The target is UPF0122 protein NE646_08690, from Eubacteriales.

Target sequence: MSKNLEIALLCDFYGELLTEKQRDCIVLYYDQDLSLGEIAENTGITRQGVRDSIKRGEATLLEMEEKLGLCRRYRQMYQGLERITQEAKNISLLNDNYNSSAEIERSVKAILETVKEIGE

Starting nanobody (VHH), numbered sequentially along the chain: QVQLVESGGGLVQPGGSLRLSCAASGFSGFFDVYNWVRQPPGKGLEWVSAILGTGTAKYYADSVEGRFTIIRDNDKKMVYLQMTSLKTEDTAVYYCARVDVFDGLYYHEDVDPEGQGTQVTVSS

Backbone model:
Amino acid sequence: MSKNLEIALLCDFYGELLTEKQRDCIVLYYDQDLSLGEIAENTGITRQGVRDSIKRGEATLLEMEEKLGLCRRYRQMYQGLERITQEAKNISLLNDNYNSSAEIERSVKAILETVKEIGE
Amino acid sequence: QVQLVESGGGLVQPGGSLRLSCAASGFSGFFDVYNWVRQPPGKGLEWVSAILGTGTAKYYADSVEGRFTIIRDNDKKMVYLQMTSLKTEDTAVYYCARVDVFDGLYYHEDVDPEGQGTQVTVSS
């Protein structure tokens, strides 16, 4: 069975909002790639109990992202940083080819440094 | 977009170890699934391993499970494949590849390599 890796990512953002049982089952299933049977053996609950915990955990993670949108916002921010980086590099290239202005290059370096600090 | 550069391949005897490296530039790494795929001599691409860009979720093909370990270092923007107990059938050109976690739900053979790859040869 293919696993939806979006759920693994959402668990990194919202996993503390799950019940302990739901979080444990989600982590074993998505992060450690265990089967439902293996998780049942590990946790001492039934295979159906594991399946129910995973489904409820998945629903909670999806609901939190729908309501809070933290993962979507971070994705948009990083896409913006990448675009800013590309445009700054384009300005540096144009400057090297035409003006060779030290003031322009200093500004480009400041932009790139600020972007790096935001993206860490 | 993100550029991927593989390195670390070489010639090794059966039972030996190698660590492959994949350098991934850019800021979108958390939202990518990084894959190692390989192309054995005269064969098509074969999926080997995947890791979520956060470093938490990891997956392996049955043929390499227990022998290979995939690792993500977000600070250095690197993905590694630590290979141990190498077999002659592991001989291949190894590629790293990525898919956006929101645009691609799978870590399968639909993943296209972006780099030149790195040759691993396991031979006595």

All structures and outcomes described here are computed predictions, and none has been confirmed by experiment.

The first variant carries F30→N, replacing a binder phenylalanine that only grazes target L9. It underperforms the starting design in silico, which remains the working design. The variant cannot be placed reliably on the target, so its contacts are unknown, but the position may prefer a nonpolar side chain to an amide.

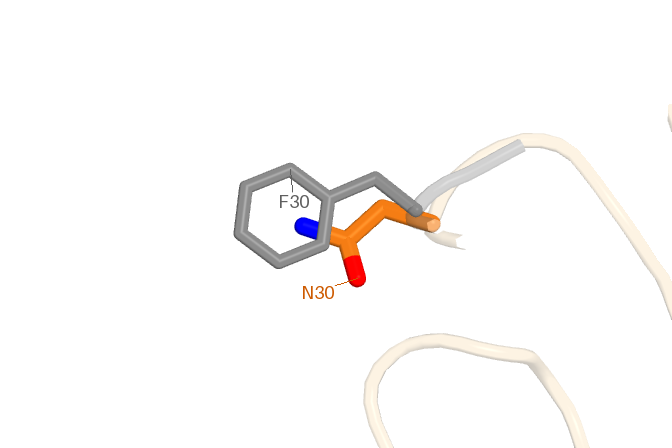
F30→N, with the old side chain in gray and the new in orange; target residues, blue in close-ups, are too distant to appear here. The close-ups each come from a single predicted structure, whose polar contacts are dashed; the text follows the consensus of the predictions, so the two can differ.

The next variant pairs F27→M with F102→L. Binder F27 lies against target Y78, L81, E82, V115 and G119, and its backbone hydrogen-bonds to E82; binder F102 rests on target E6, L9, C71 and R75. In silico, the pair underperforms the working design by a wide margin and yields no trustworthy pose. Both new residues are hydrophobic, which suggests that aromatic size or shape matters at one or both sites.

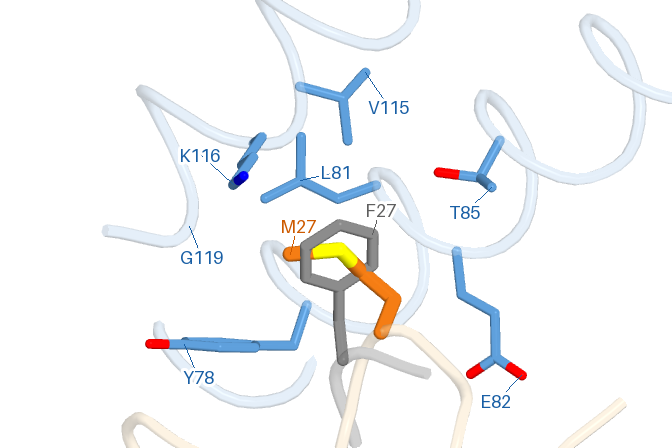
F27→M beside target Y78, L81, E82 and V115.

F27→N alters the same helix-facing position, now together with T54→K, where the binder threonine touches and hydrogen-bonds to target D12. This variant greatly underperforms, and its binding mode is unresolved. Lysine could in principle pair with aspartate, but it is far longer than threonine, and asparagine offers little nonpolar surface; either replacement could be responsible.

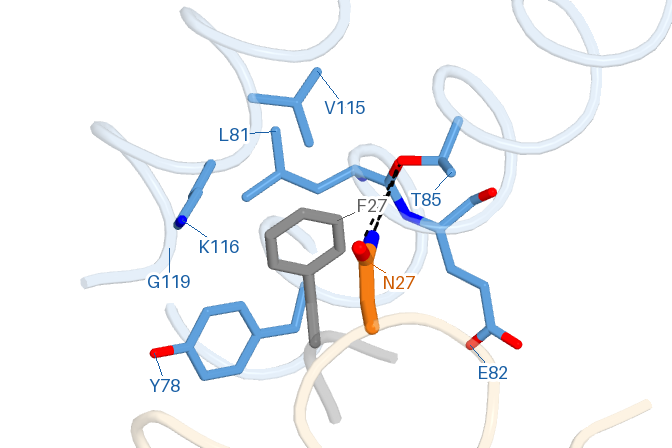
F27→N with target Y78, L81, E82 and V115.

Another variant combines F27→M with L52→N and V101→I. Binder L52 sits against target A8 and L9, and binder V101 against L5 of the same target helix. The combination underperforms severely in silico. No dependable complex emerges; a polar amide plausibly suits the alanine and leucine poorly, although its effect cannot be separated from those of the other replacements.

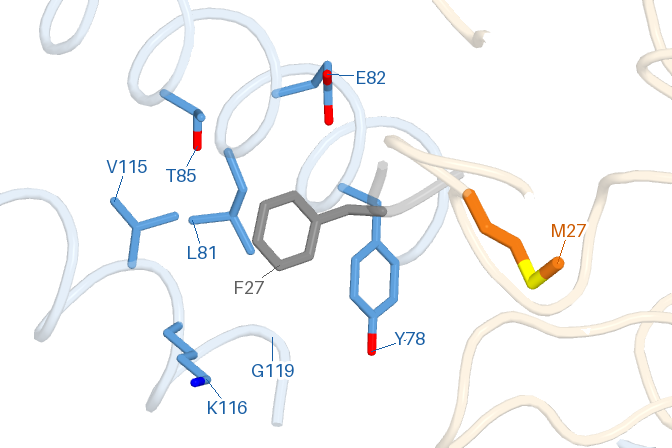
F27→M near target Y78, L81, E82 and V115, with the variant laid onto the earlier design's pose.

F27→M is then joined by T54→H, changing both the ring beside target Y78 and the hydrogen-bond partner of target D12. The result underperforms by a large margin, again without a reliable pose. Methionine at binder position 27 is common to several heavy losses, which casts suspicion on it, though the bulkier histidine may also fit badly.

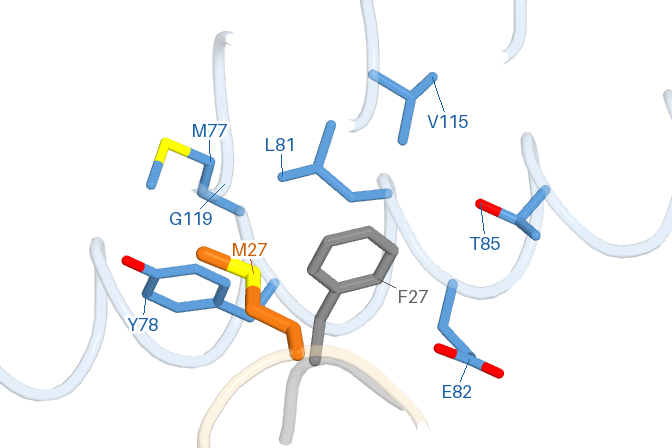
F27→M near target M77, Y78, L81 and E82, with the variant superposed on the earlier design's pose.

The following variant makes T56→S and H108→P. Binder T56 leans on target D12 and hydrogen-bonds to it, whereas binder H108 has no persistent partner. This variant outperforms the working design in silico, and both replacements are carried forward. The serine keeps the hydrogen bond, and the proline meets target M1. Elsewhere, binder F27, A57 and V101 gain contacts with target K116, D31 and L9, respectively. The hydroxyl appears sufficient at position 56, but the gain cannot be assigned to either replacement alone.

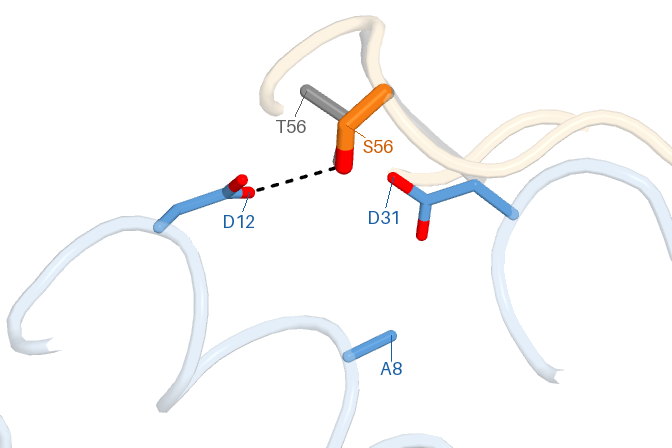
T56→S with target A8, D12 and D31.

F27→R, V101→I and Y106→N are introduced together. In the working design, binder F27 occupies its helical patch, V101 touches target E6 and L9, and binder Y106 rests on target L5 while forming a main-chain hydrogen bond with target K3. The variant underperforms in silico. The arginine merely brushes target E82 and the asparagine holds no lasting contact, although the isoleucine reaches target L5, E6 and L9. Other contacts shift: binder F30 gains target F13, while binder L105 loses target N4. Losing the packing of the aromatic rings probably outweighs what is gained.

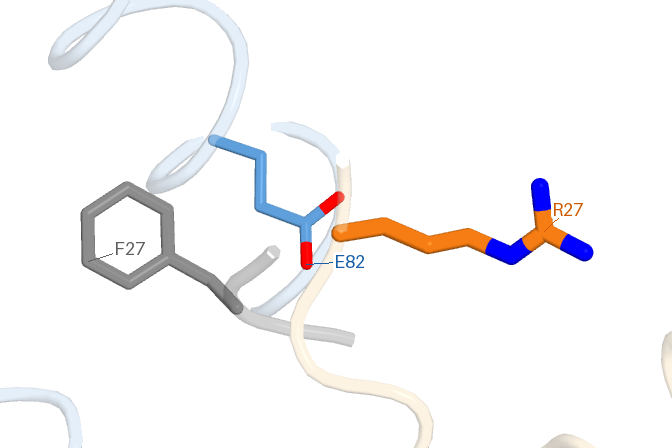
F27→R and target E82, with the old binder laid onto the new pose.

The single replacement F30→I returns to the binder ring that scarcely reaches target L9. In silico it outperforms the working design and is retained. The isoleucine settles against target Y78, while binder F27 gives up its contact with target K116. Taken with the asparagine result, this suggests that the site favors a compact hydrophobic side chain able to meet the tyrosine ring.

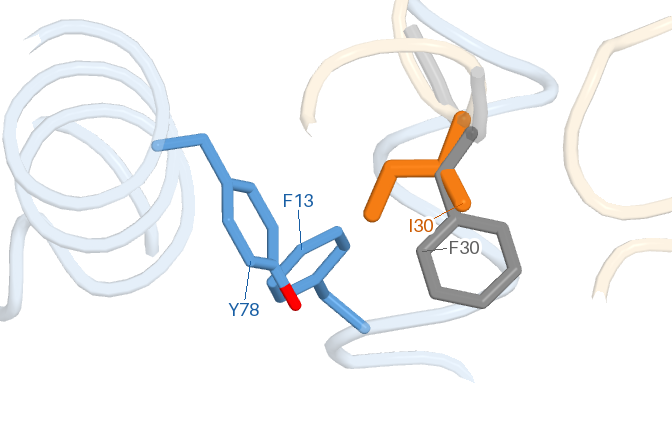
F30→I with target F13 and Y78.

F27→I is next paired with F31→G. Binder F31 lies among target L9, C71, Y74, R75 and Y78, sharing the last of these with binder F27. The variant underperforms heavily and cannot be positioned with confidence. Glycine removes a side chain that spans separate helical segments of the target, a likely cost, though the loss of the ring at position 27 may contribute as well.

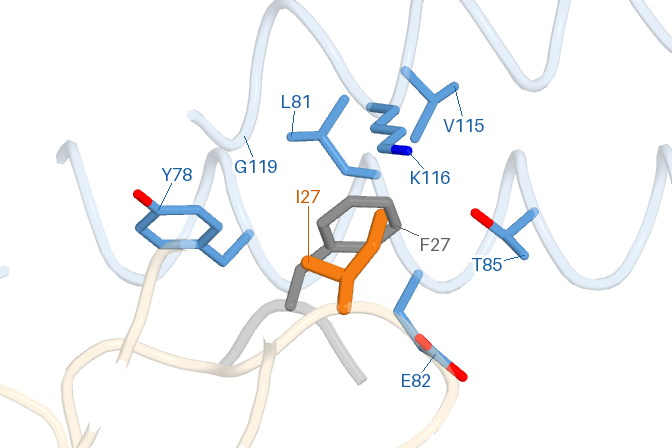
F27→I beside target Y78, L81, E82 and V115.

A further variant carries F27→Y, F31→I and Y59→G. Besides the two phenylalanines around target Y78, it replaces a binder tyrosine that contacts target M1, L5, Y30 and D33 and hydrogen-bonds to the backbone of target Y30. It underperforms the working design by far, leaving the pose uncertain. Keeping a ring at position 27 is not enough in this combination, perhaps because so much aromatic surface disappears elsewhere.

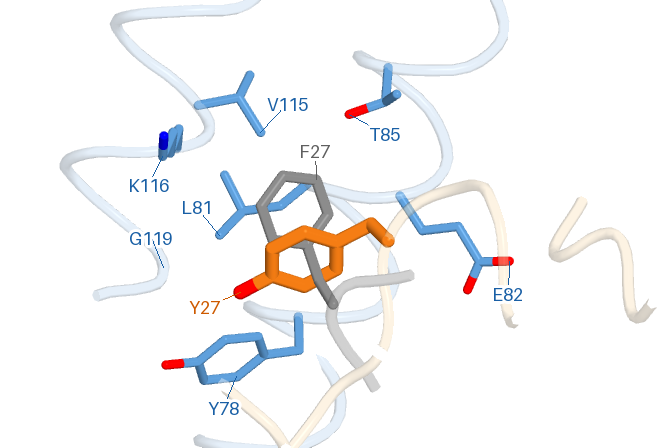
F27→Y beside target Y78, L81, E82 and V115.

K58→G removes a binder side chain at a position only in marginal contact with target D31. The variant greatly underperforms in silico. Glycine makes the same faint contact, so the contacts do not explain the result; added backbone flexibility beside binder Y59 is one possibility.

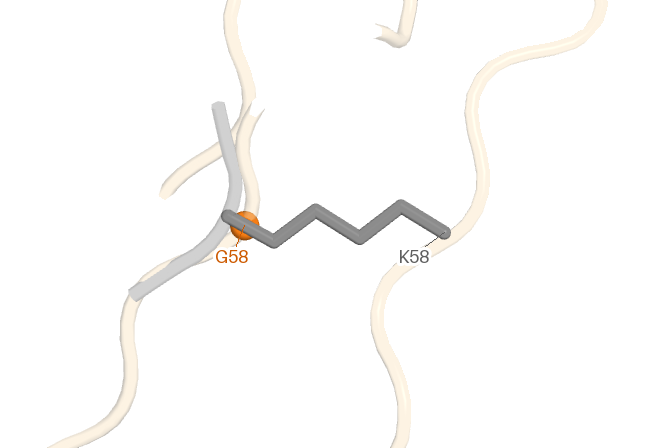
K58→G, with no target residue near enough to be drawn.

L52→Y and A57→E change the binder leucine lying on target A8 and L9 and the binder alanine lying on target D31. Together they underperform by a wide margin, and no credible arrangement of the complex results. Tyrosine may be too large for the leucine's place, and glutamate would bring a negative charge toward an aspartate.

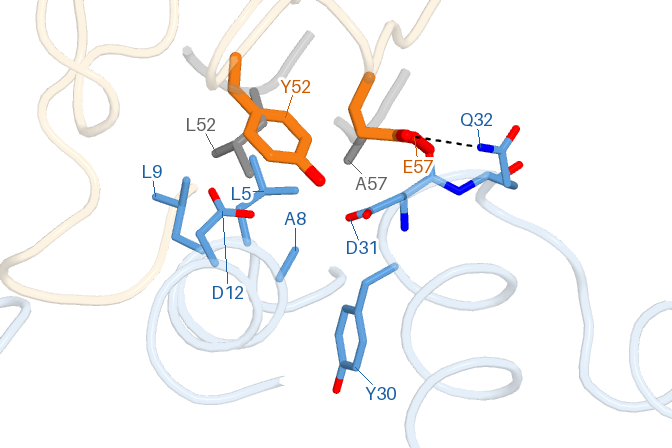
L52→Y and A57→E with target A8, L9, D12 and D31.

In the variant with T54→N and F102→E, the replaced residues are the threonine bonded to target D12 and the ring covering target E6, L9, C71 and R75. It underperforms markedly in silico. The asparagine still hydrogen-bonds to target D12, but binder S56 no longer does. The glutamate forms a salt bridge with target R75, yet sits near the like charge of target E6 and loses target L9 and C71. Repulsion, lost packing and the missing hydrogen bond plausibly cost more than the ion pair returns.

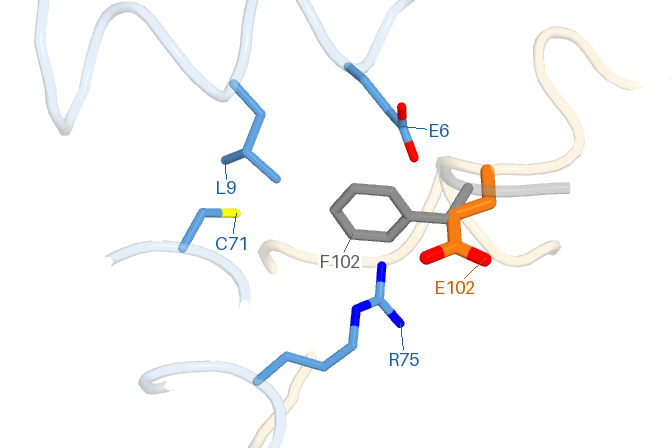
F102→E among target E6, L9, C71 and R75.

T54→S and F102→M revisit those positions, accompanied by L105→K at a binder leucine that touches target N4. This combination underperforms the working design by a large margin. The serine preserves the bond to target D12, and the methionine keeps target L9, C71 and R75 but not E6. The lysine finds no stable partner, binder Y106 loses its main-chain bond to target K3, and binder I30 leaves target Y78. A looser hold on the target's N-terminus may be part of the cause.

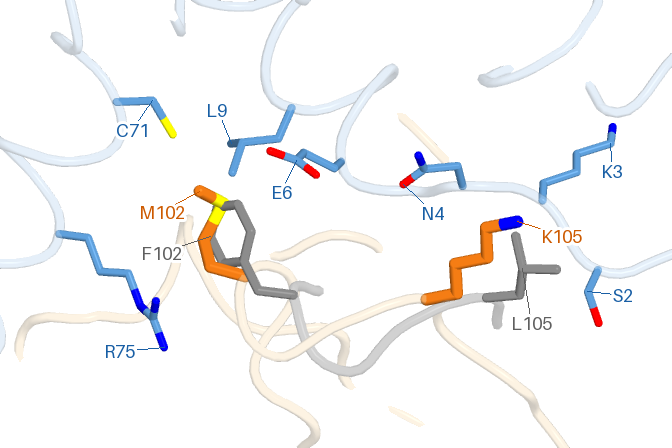
F102→M and L105→K with target K3, N4, E6, L9, C71 and R75.

The next variant brings together S28→G, Y107→N and P108→R. Binder S28 skims target Y78, while binder Y107 and P108 rest on target S2 and M1, respectively. It outperforms in silico and becomes the working design. The glycine and asparagine keep their predecessors' contacts, the arginine only lightly meets target M1 and D33, and binder L105 gains target S2. These modest shifts do not clearly account for the improvement, and no single replacement can be credited.

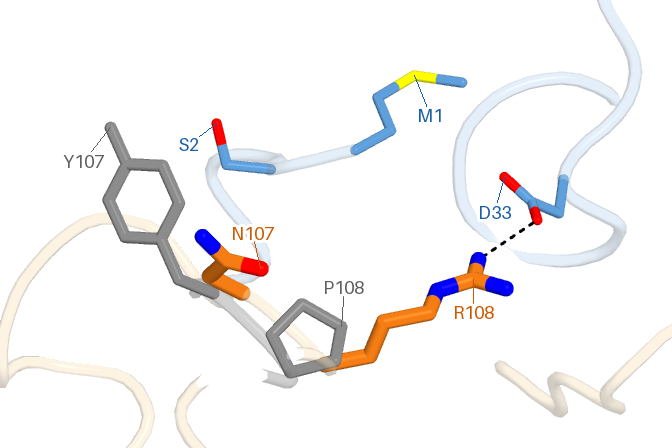
Y107→N and P108→R with target M1, S2 and D33.

V33→A shortens a binder side chain that presses against target L5. The variant underperforms in silico and is not kept. Alanine hardly reaches the leucine, and although binder V101 now contacts it, that apparently does not make up for the missing methyl groups.

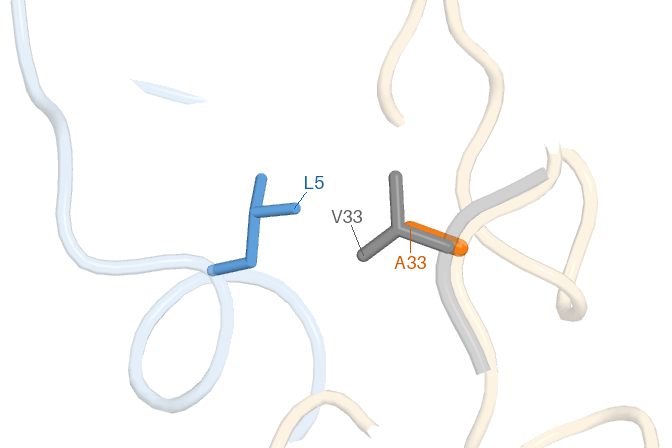
V33→A beside target L5.

The best design overall is therefore the working design that carries S28→G, F30→I, T56→S, Y107→N and H108→R relative to the start. It far outperforms the starting design in silico, and its interface is predicted with moderate confidence.

Final sequence: QVQLVESGGGLVQPGGSLRLSCAASGFGGIFDVYNWVRQPPGKGLEWVSAILGTGSAKYYADSVEGRFTIIRDNDKKMVYLQMTSLKTEDTAVYYCARVDVFDGLYNREDVDPEGQGTQVTVSS

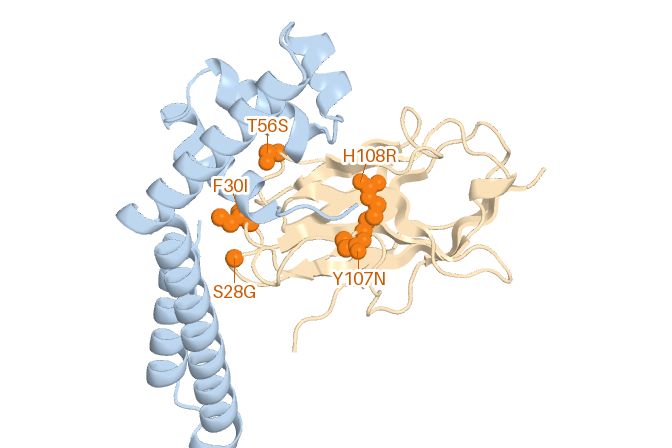
The whole final complex, with the target in pale blue, the binder in pale orange and side chains that differ from the start as orange spheres.

The predictions favor a binder that covers the target's helices with aromatic side chains. Binder F27 lies on target Y78, L81, E82, V115 and G119; binder F31 spans target L9, F13, C71, Y74, R75 and Y78; and binder F102 covers target E6, L9 and R75. Every variant replacing one of these rings underperforms, although none is replaced alone. Aliphatic residues fill in around them: binder I30 on target Y78, binder V33 on target L5, and binder L52 and V101 around target L9.

At the polar sites, the predictions favor small hydroxyl residues at binder positions 54 and 56 for target D12, an aspartate at binder position 100 for a salt bridge with target R75, and binder Y59 for packing and a hydrogen bond to the backbone of target Y30. Binder K58 and Y106 make main-chain hydrogen bonds with target D31 and K3, respectively, while binder L105 lies along target S2 to N4. Single replacements argue against asparagine at binder position 30, alanine at 33 and glycine at 58. With less certainty, the combined variants argue against removing the central aromatic rings, putting a polar or bulky residue at binder position 52, and placing acidic side chains beside target E6 or D31.